Student: What is the starting design, and how does it sit on its target?

The target is a type I restriction enzyme endonuclease domain-containing protein from Dialister, possibly just one domain of it: MVANPNDIRQEYEELQRLAEAMTKEEKRFSREGFENEDELAVYDILVYKKGLTPGDIKKIKQCAKDITAVIRKKLLEMDHWKEKEQTREDMKYAIRNTLAPDVPESYDWDDVQHLTQRLYEHAYRHY

The starting design is a 67-residue minibinder: SLEERLAEVLRQKASFEAQLEGVQALESESRKDLHRIYSLQVQIQEKAFFARRLRKAIARQRAAAQQ

Structure prediction before any mutation:
Amino acid sequence: MVANPNDIRQEYEELQRLAEAMTKEEKRFSREGFENEDELAVYDILVYKKGLTPGDIKKIKQCAKDITAVIRKKLLEMDHWKEKEQTREDMKYAIRNTLAPDVPESYDWDDVQHLTQRLYEHAYRHY
Amino acid sequence: SLEERLAEVLRQKASFEAQLEGVQALESESRKDLHRIYSLQVQIQEKAFFARRLRKAIARQRAAAQQ
């Protein structure tokens, strides 16, 4: 009865996968319907006005997913994006272009510009 | 003569300094164009934002008139 190193590694990997699944189910991003912490972080930035309807919240949640996706797409397209003004501005443009069509009616252009800057700063800090 | 060699080195130095100034001026102009591009991009996005809002308002007005 000799423990096979592959059996031990396989057992450890299975326990790791189980622990990760349990942690994901307990996390706030999962309870809010997001796939990861990045989407939740974007959502928290976007929800900064009071009086949003359930329909507004639904739109903002989808917008948070879309913004996270466009940021990640730009990260794949742009090497060392923080080092050049042009790629930093391209990131801002992509965020604003994704955000502006989908904000609730109570958000004006000043809100869009403010949120774009905050989302850009979020991307700068986290990626 | 060492004096002649020094004078030539100084002429070359002045020539390179003038070239550097010219390249720096071209780079400065290129940066101004990029900043104009960024400013225009924001203005285009702003007009697109308002156009979308106006299109929605027109559609609501037309739907109400058809009631």

Tutor: All structures and binding effects here are evaluated computationally, with nothing measured. The binder lays its second helix across the target. At one end, its His35 hydrogen-bonds to target Glu85, and its Tyr38 rests against Glu85 and Glu89. In the middle, binder Gln41 and Gln45 meet target Tyr93, while Glu46, Phe49 and Phe50 gather around target Trp109. Farther along, binder Arg52, Arg53 and Arg60 engage the target loop containing Pro101 and Glu105.

Student: With this as the incumbent, what do Glu46→Met and Phe50→Ile do?

Tutor: The design underperforms badly in silico. Both original side chains lie against target Trp109, but the variant cannot be placed reliably. Losing an aromatic partner for the tryptophan may matter, though either edit could be responsible.

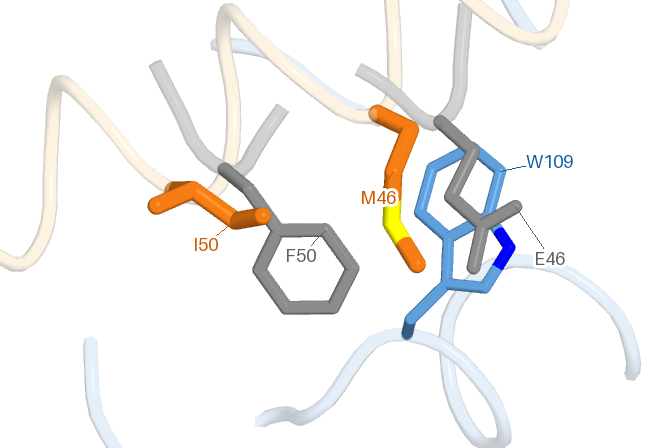
Glu46→Met and Phe50→Ile beside target Trp109, with old side chains in gray, new ones in orange and target residues in blue. Throughout, dashed lines are the polar contacts of just the one model drawn; the description keeps to bonds found in a majority of the models.

Student: What about Gln41→Arg with Glu46→Lys?

Tutor: That ranks higher and becomes the incumbent. Arg41 keeps the glutamine's contact with target Tyr93 and adds a salt bridge to Asp90, while Lys46 lies against Trp109 as the glutamate did. Added positive charge plausibly suits this acidic surface, but the edits share the credit.

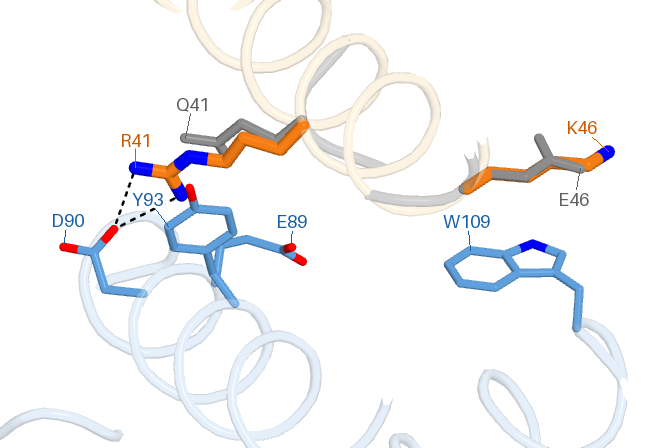
Gln41→Arg and Glu46→Lys with target Glu89, Asp90, Tyr93 and Trp109.

Student: From there, Arg41→Ser and Phe49→Ala?

Tutor: They are predicted to diminish binding sharply, leaving no trustworthy pose. In the incumbent, Phe49 nestles among target Ala100, Asp108, Trp109 and Val112. Alanine would leave that largely nonpolar patch uncovered, and serine is probably too short to reach Asp90.

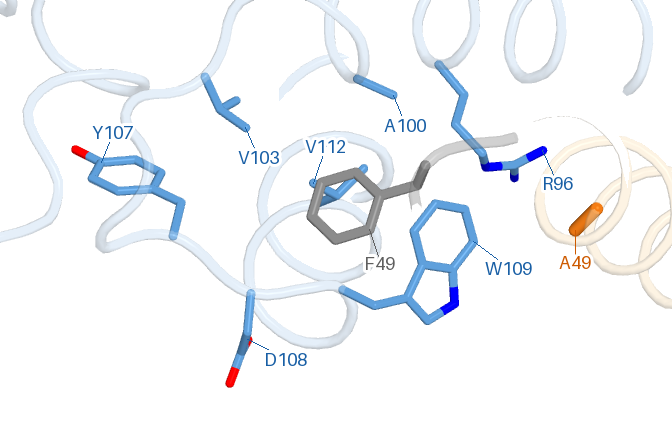
Phe49→Ala overlaid on the incumbent's pose, near target Ala100, Asp108, Trp109 and Val112.

Student: And Phe49→Tyr together with Arg52→Tyr?

Tutor: This design ranks far lower, and its placement is uncertain. Tyrosine keeps the ring at 49, but its hydroxyl may fit poorly there. The other edit replaces the arginine resting on target Pro101, so the cause stays open.

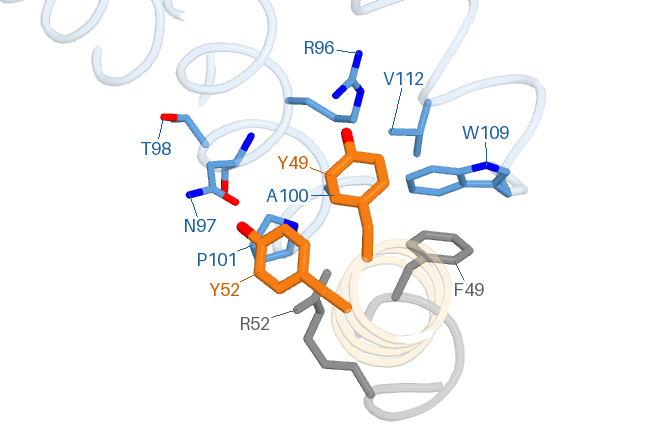
Phe49→Tyr and Arg52→Tyr overlaid on the incumbent's pose, near target Ala100, Pro101, Trp109 and Val112.

Student: How do Arg41→Asn and Phe49→Lys fare?

Tutor: They are expected to hurt a great deal. No dependable pose emerges, but lysine would bring a charge into the phenylalanine's greasy seat, and asparagine cannot form the salt bridge to target Asp90.

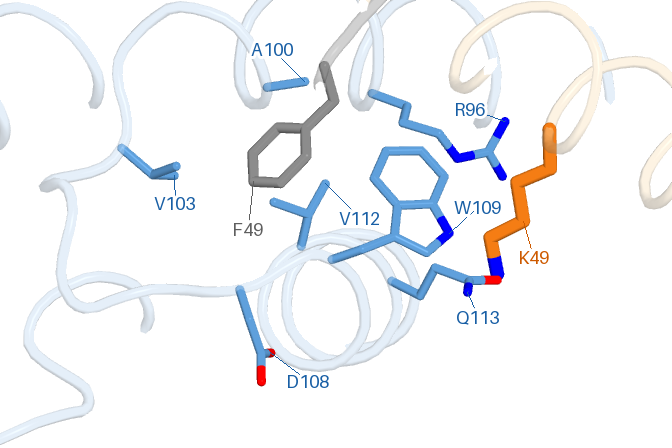
Phe49→Lys overlaid on the incumbent's pose, near target Ala100, Asp108, Trp109 and Val112.

Student: Suppose the edits are Arg41→Glu and Phe50→Tyr.

Tutor: The design ranks about level, so the incumbent stays. Glu41 loses the bridge to target Asp90 but still touches Tyr93, and Tyr50 meets Trp109 as phenylalanine did. Unless the edits offset each other, that bridge is dispensable, which points toward position 49 in the earlier losses involving Arg41.

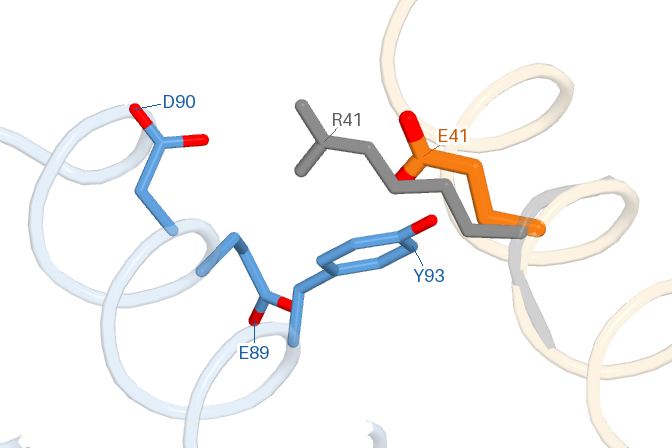
Arg41→Glu with target Glu89, Asp90 and Tyr93.

Student: What happens with Arg31→His and Gln45→Arg?

Tutor: It underperforms heavily in silico, without a credible pose. Arg31 only grazes target Glu85, whereas Gln45 lies against Tyr93 and Arg96, hydrogen-bonding to the former's backbone and to the latter. I suspect the new arginine, which would put a bulky positive group beside Arg96.

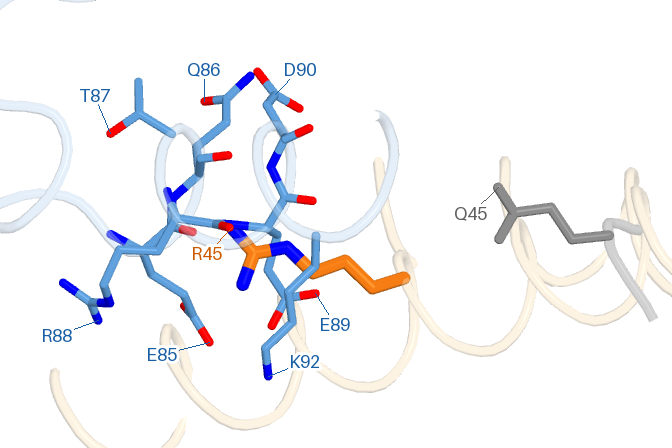
Gln45→Arg overlaid on the incumbent's pose, with target residues including Glu85, Glu89, Asp90 and Lys92.

Student: What of Lys46→Leu with Phe50→Leu?

Tutor: Binding is predicted to diminish greatly, and the model cannot settle on a placement. Both residues being replaced flank target Trp109. Designs with isoleucine or leucine at 50 fall while the one with tyrosine holds, suggesting a need for a ring, although both losses also alter 46.

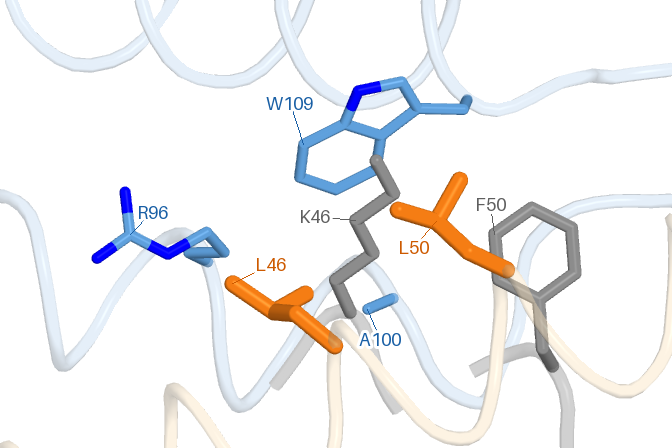
Lys46→Leu and Phe50→Leu with target Arg96, Ala100 and Trp109.

Student: And Lys46→Ile with Arg53→Asp?

Tutor: Those rank far lower, with no convincing pose. Besides replacing a neighbor of target Trp109, they remove Arg53, which hydrogen-bonds to the backbone of target Pro104, Glu105 and Tyr107. Aspartate cannot donate such bonds and would face an acidic loop.

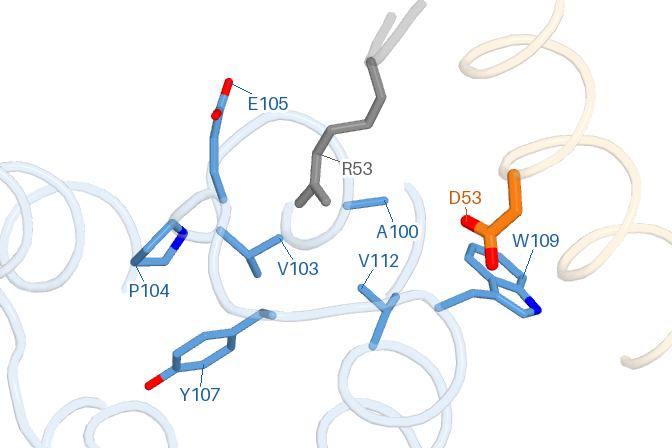
Arg53→Asp overlaid on the incumbent's pose, near target Pro104, Glu105 and Tyr107.

Student: How about Val42→Asp and Arg52→Val?

Tutor: The pair is expected to hurt. Val42 only brushes target Arg96, Trp109 and Gln113, and aspartate there gains a salt bridge to Arg96. Val52, however, loses the contact with Pro101. That loss, or the cost of stripping water from the aspartate, may outweigh the bridge.

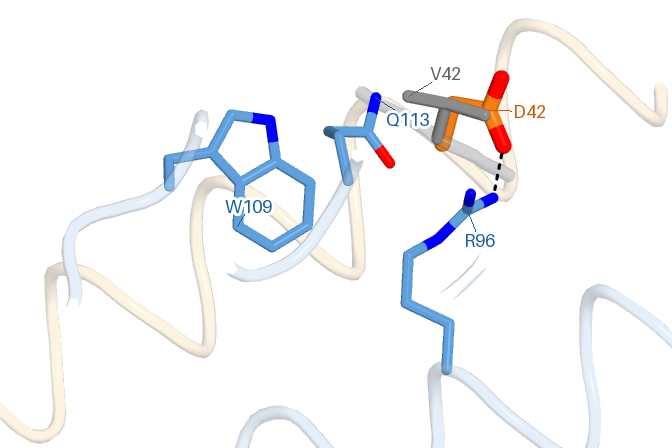
Val42→Asp with target Arg96, Trp109 and Gln113.

Student: What comes of Arg52→Glu and Arg53→Lys?

Tutor: The design ranks much lower. Glu52 lets go of target Pro101. Lys53 keeps the backbone bonds to Glu105 and Tyr107, but loses the one to Pro104 and no longer lies along Glu105. Arginine's broad, forked tip can probably span carbonyls that lysine's compact amine cannot.

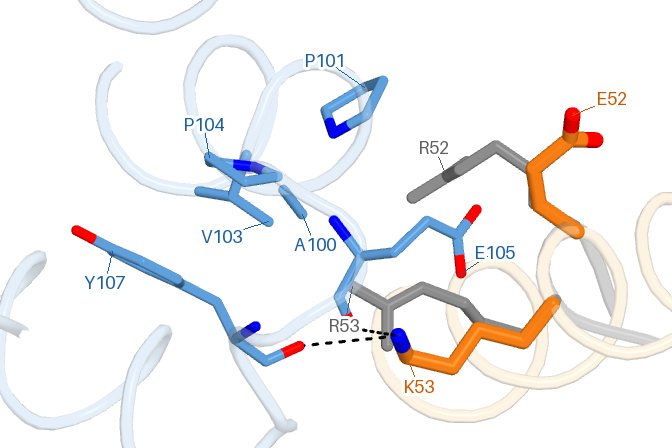
Arg52→Glu and Arg53→Lys with target Pro101, Pro104, Glu105 and Tyr107.

Student: And if Tyr38→Glu accompanies Arg52→Tyr?

Tutor: It underperforms in silico. Glu38 gives up target Glu85 and brings its negative charge close to Glu89, a likely repulsion. Tyr52 only skims Pro101. Binder Leu34 now touches Glu85, apparently without making up the difference.

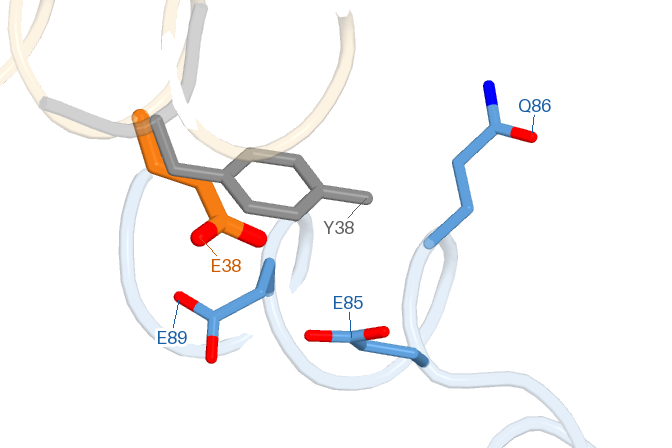
Tyr38→Glu with target Glu85, Gln86 and Glu89.

Student: What do Glu27→Gln and Lys32→Pro do?

Tutor: They are predicted to boost binding greatly, and this design becomes the incumbent. Neither position has a lasting contact with the target, before or after, so contacts do not explain it. Position 27 is in a binder loop and 32 lies early in the second helix. Proline might steady the start of that helix, or removing an acid might suit the acidic target, but both are conjectures.

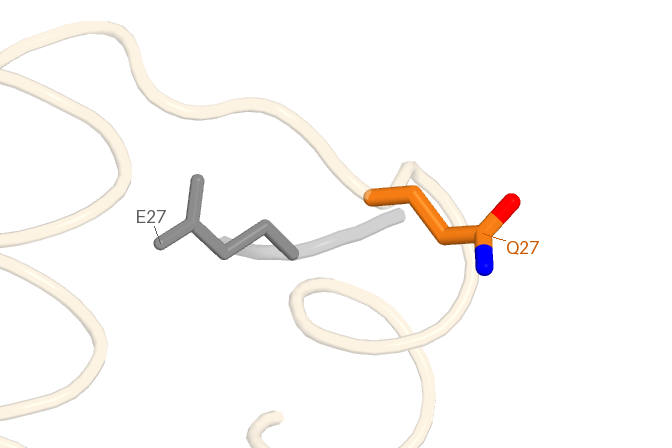
Glu27→Gln with the old binder overlaid on the new pose, and no target residue near enough to draw.

Student: Building on that, Lys46→Arg and Arg53→Met?

Tutor: This ranks far below the new incumbent. Arg46 still lies against target Trp109, but Met53 loses the loop entirely, as suits a side chain with no hydrogen-bond donor. Binder His35 also loses its bond to target Glu85, so the disturbance seems to travel along the helix.

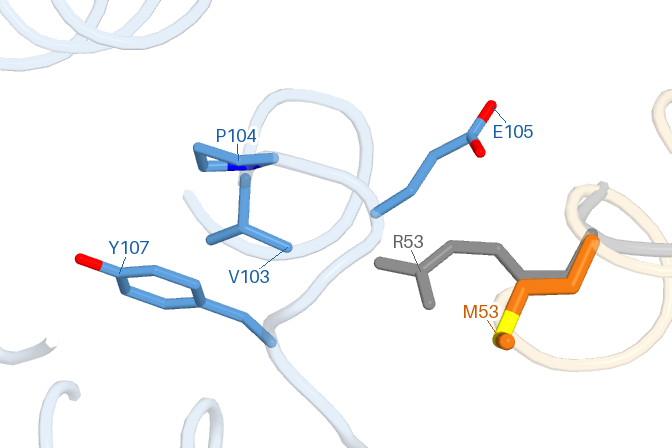
Arg53→Met with target Val103, Pro104, Glu105 and Tyr107.

Student: What about Tyr38→Val and Lys56→Tyr?

Tutor: They are expected to hurt considerably. Tyr56 removes a positive charge near target Lys59 and touches Glu105, which looks favorable. But the small Val38 keeps only Glu89, and although binder Leu34 reaches Glu85, His35 loses its bond there. The large ring at 38 may help seat this end.

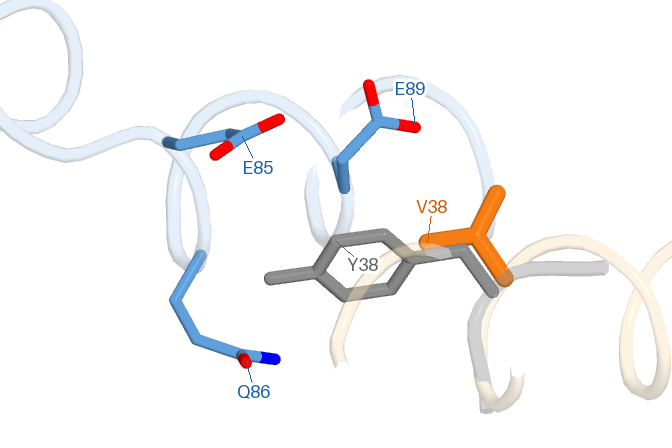
Tyr38→Val with target Glu85, Gln86 and Glu89.

Student: How does Gln45→Met with Arg53→Gln compare?

Tutor: It underperforms by a wide margin in silico. Met45 touches more of the target, adding Asn97, Ala100 and Trp109 to Tyr93 and Arg96, yet forfeits the glutamine's hydrogen bonds. Gln53 hardly reaches Glu105 and Tyr107. Broader contact apparently cannot replace the polar bonds lost at these positions.

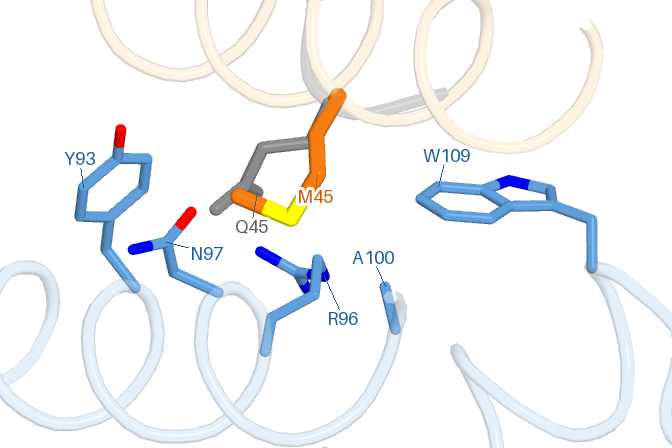
Gln45→Met with target Tyr93, Arg96, Asn97, Ala100 and Trp109.

Student: And Lys46→Glu with Arg52→Tyr?

Tutor: Binding is predicted to diminish markedly. Glu46 still meets target Trp109 and Tyr52 meets Pro101, while the distant bond from binder His35 to Glu85 disappears. Local contacts explain little, but both edits remove positive charge, which may matter near target Glu105 and Asp108.

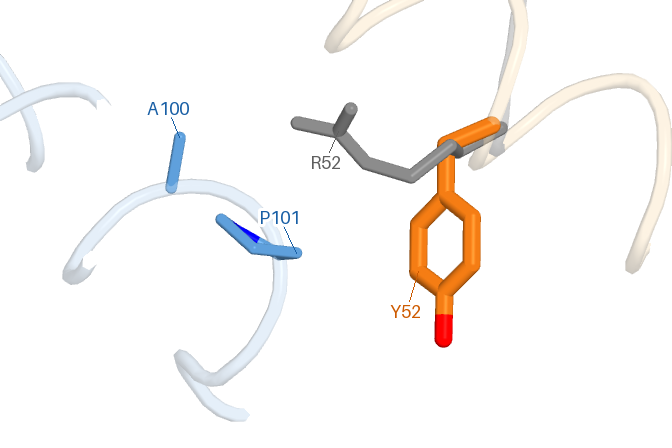
Arg52→Tyr with target Ala100 and Pro101.

Student: What happens with Arg41→Met and Arg53→Lys?

Tutor: The design ranks much lower. Met41 retains target Tyr93 without the Asp90 bridge, and Lys53 again misses Pro104. Binder Tyr38 gains a hydrogen bond to Asp90, but it and His35 lose their hold on Glu85. Since an earlier design tolerates losing the bridge, the lysine is the likelier cause.

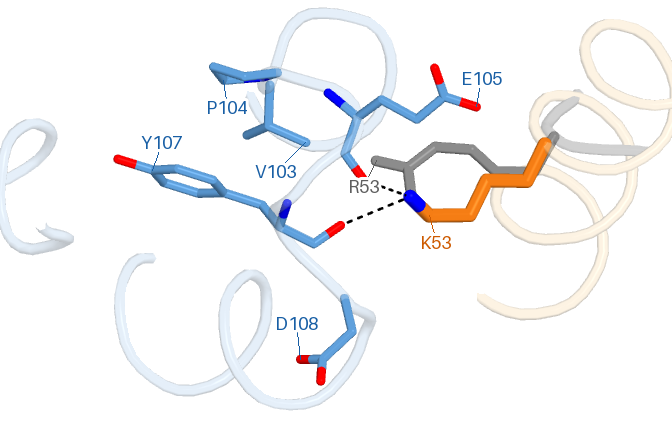
Arg53→Lys with target Pro104, Glu105, Tyr107 and Asp108.

Student: And Tyr38→His with Gln45→Asp?

Tutor: They are expected to hurt severely. His38 touches target Glu89 but no longer Glu85. Asp45 gains a salt bridge to Arg96 and a hydrogen bond to Asn97, yet loses Tyr93 altogether. Glutamine's amide can donate to that backbone and aspartate cannot, which may contribute.

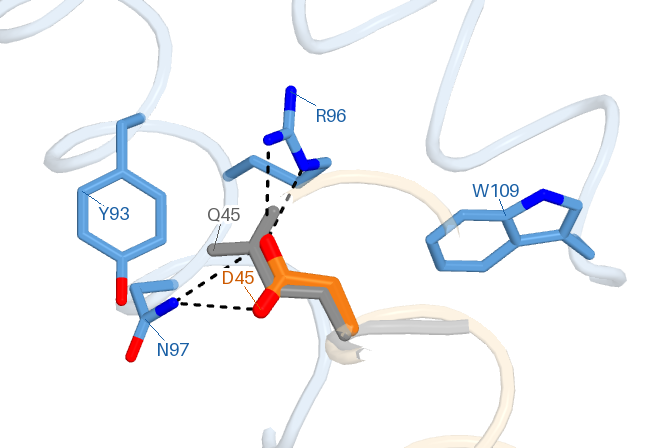
Gln45→Asp with target Tyr93, Arg96, Asn97 and Trp109.

Student: Which design is best overall?

Tutor: The incumbent carrying Glu27→Gln, Lys32→Pro, Gln41→Arg and Glu46→Lys. It far outperforms the start in silico, with a confidently predicted interface.

Its sequence is: SLEERLAEVLRQKASFEAQLEGVQALQSESRPDLHRIYSLRVQIQKKAFFARRLRKAIARQRAAAQQ

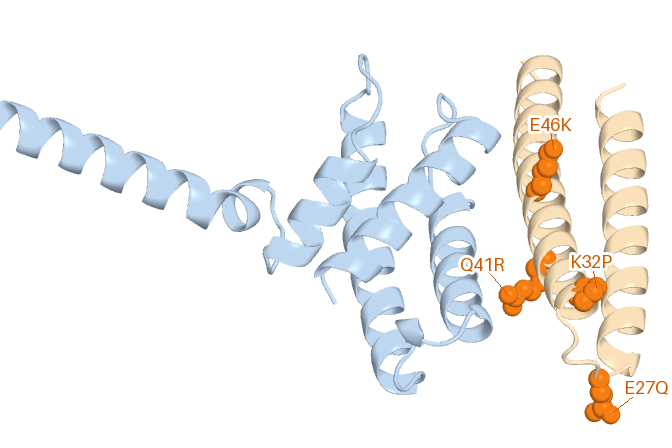
The whole final complex, with the target pale blue, the binder pale orange and the side chains that differ from the start as orange spheres.

Student: So what does this target want from a binder?

Tutor: The predictions favor a helix with phenylalanine at 49 against target Ala100, Trp109 and Val112, and an aromatic ring at 50 beside Trp109. They favor glutamine at 45 for hydrogen bonds to Tyr93 and Arg96, and arginine at 53 for the backbone of the Pro104 to Tyr107 loop. Every design replacing binder residue 45, 49 or 53 ranks far lower, although edits always come in pairs, so individual roles are inferred.

Around that core, the favored binder keeps His35 and Tyr38 at target Glu85, Lys46 at Trp109, Arg52 at Pro101 and Arg60 bridging to Glu105. Arg41 lies against Tyr93, though its charge appears negotiable. Away from the interface, Gln27 and Pro32 are favored together.

The predictions argue against shrinking or charging position 49, aliphatic side chains at 50, smaller residues at 38, acids facing the target's acids, and even lysine at 53. A new salt bridge or broader contact is not expected to help when the same design gives up the bonds that seem to seat the helix.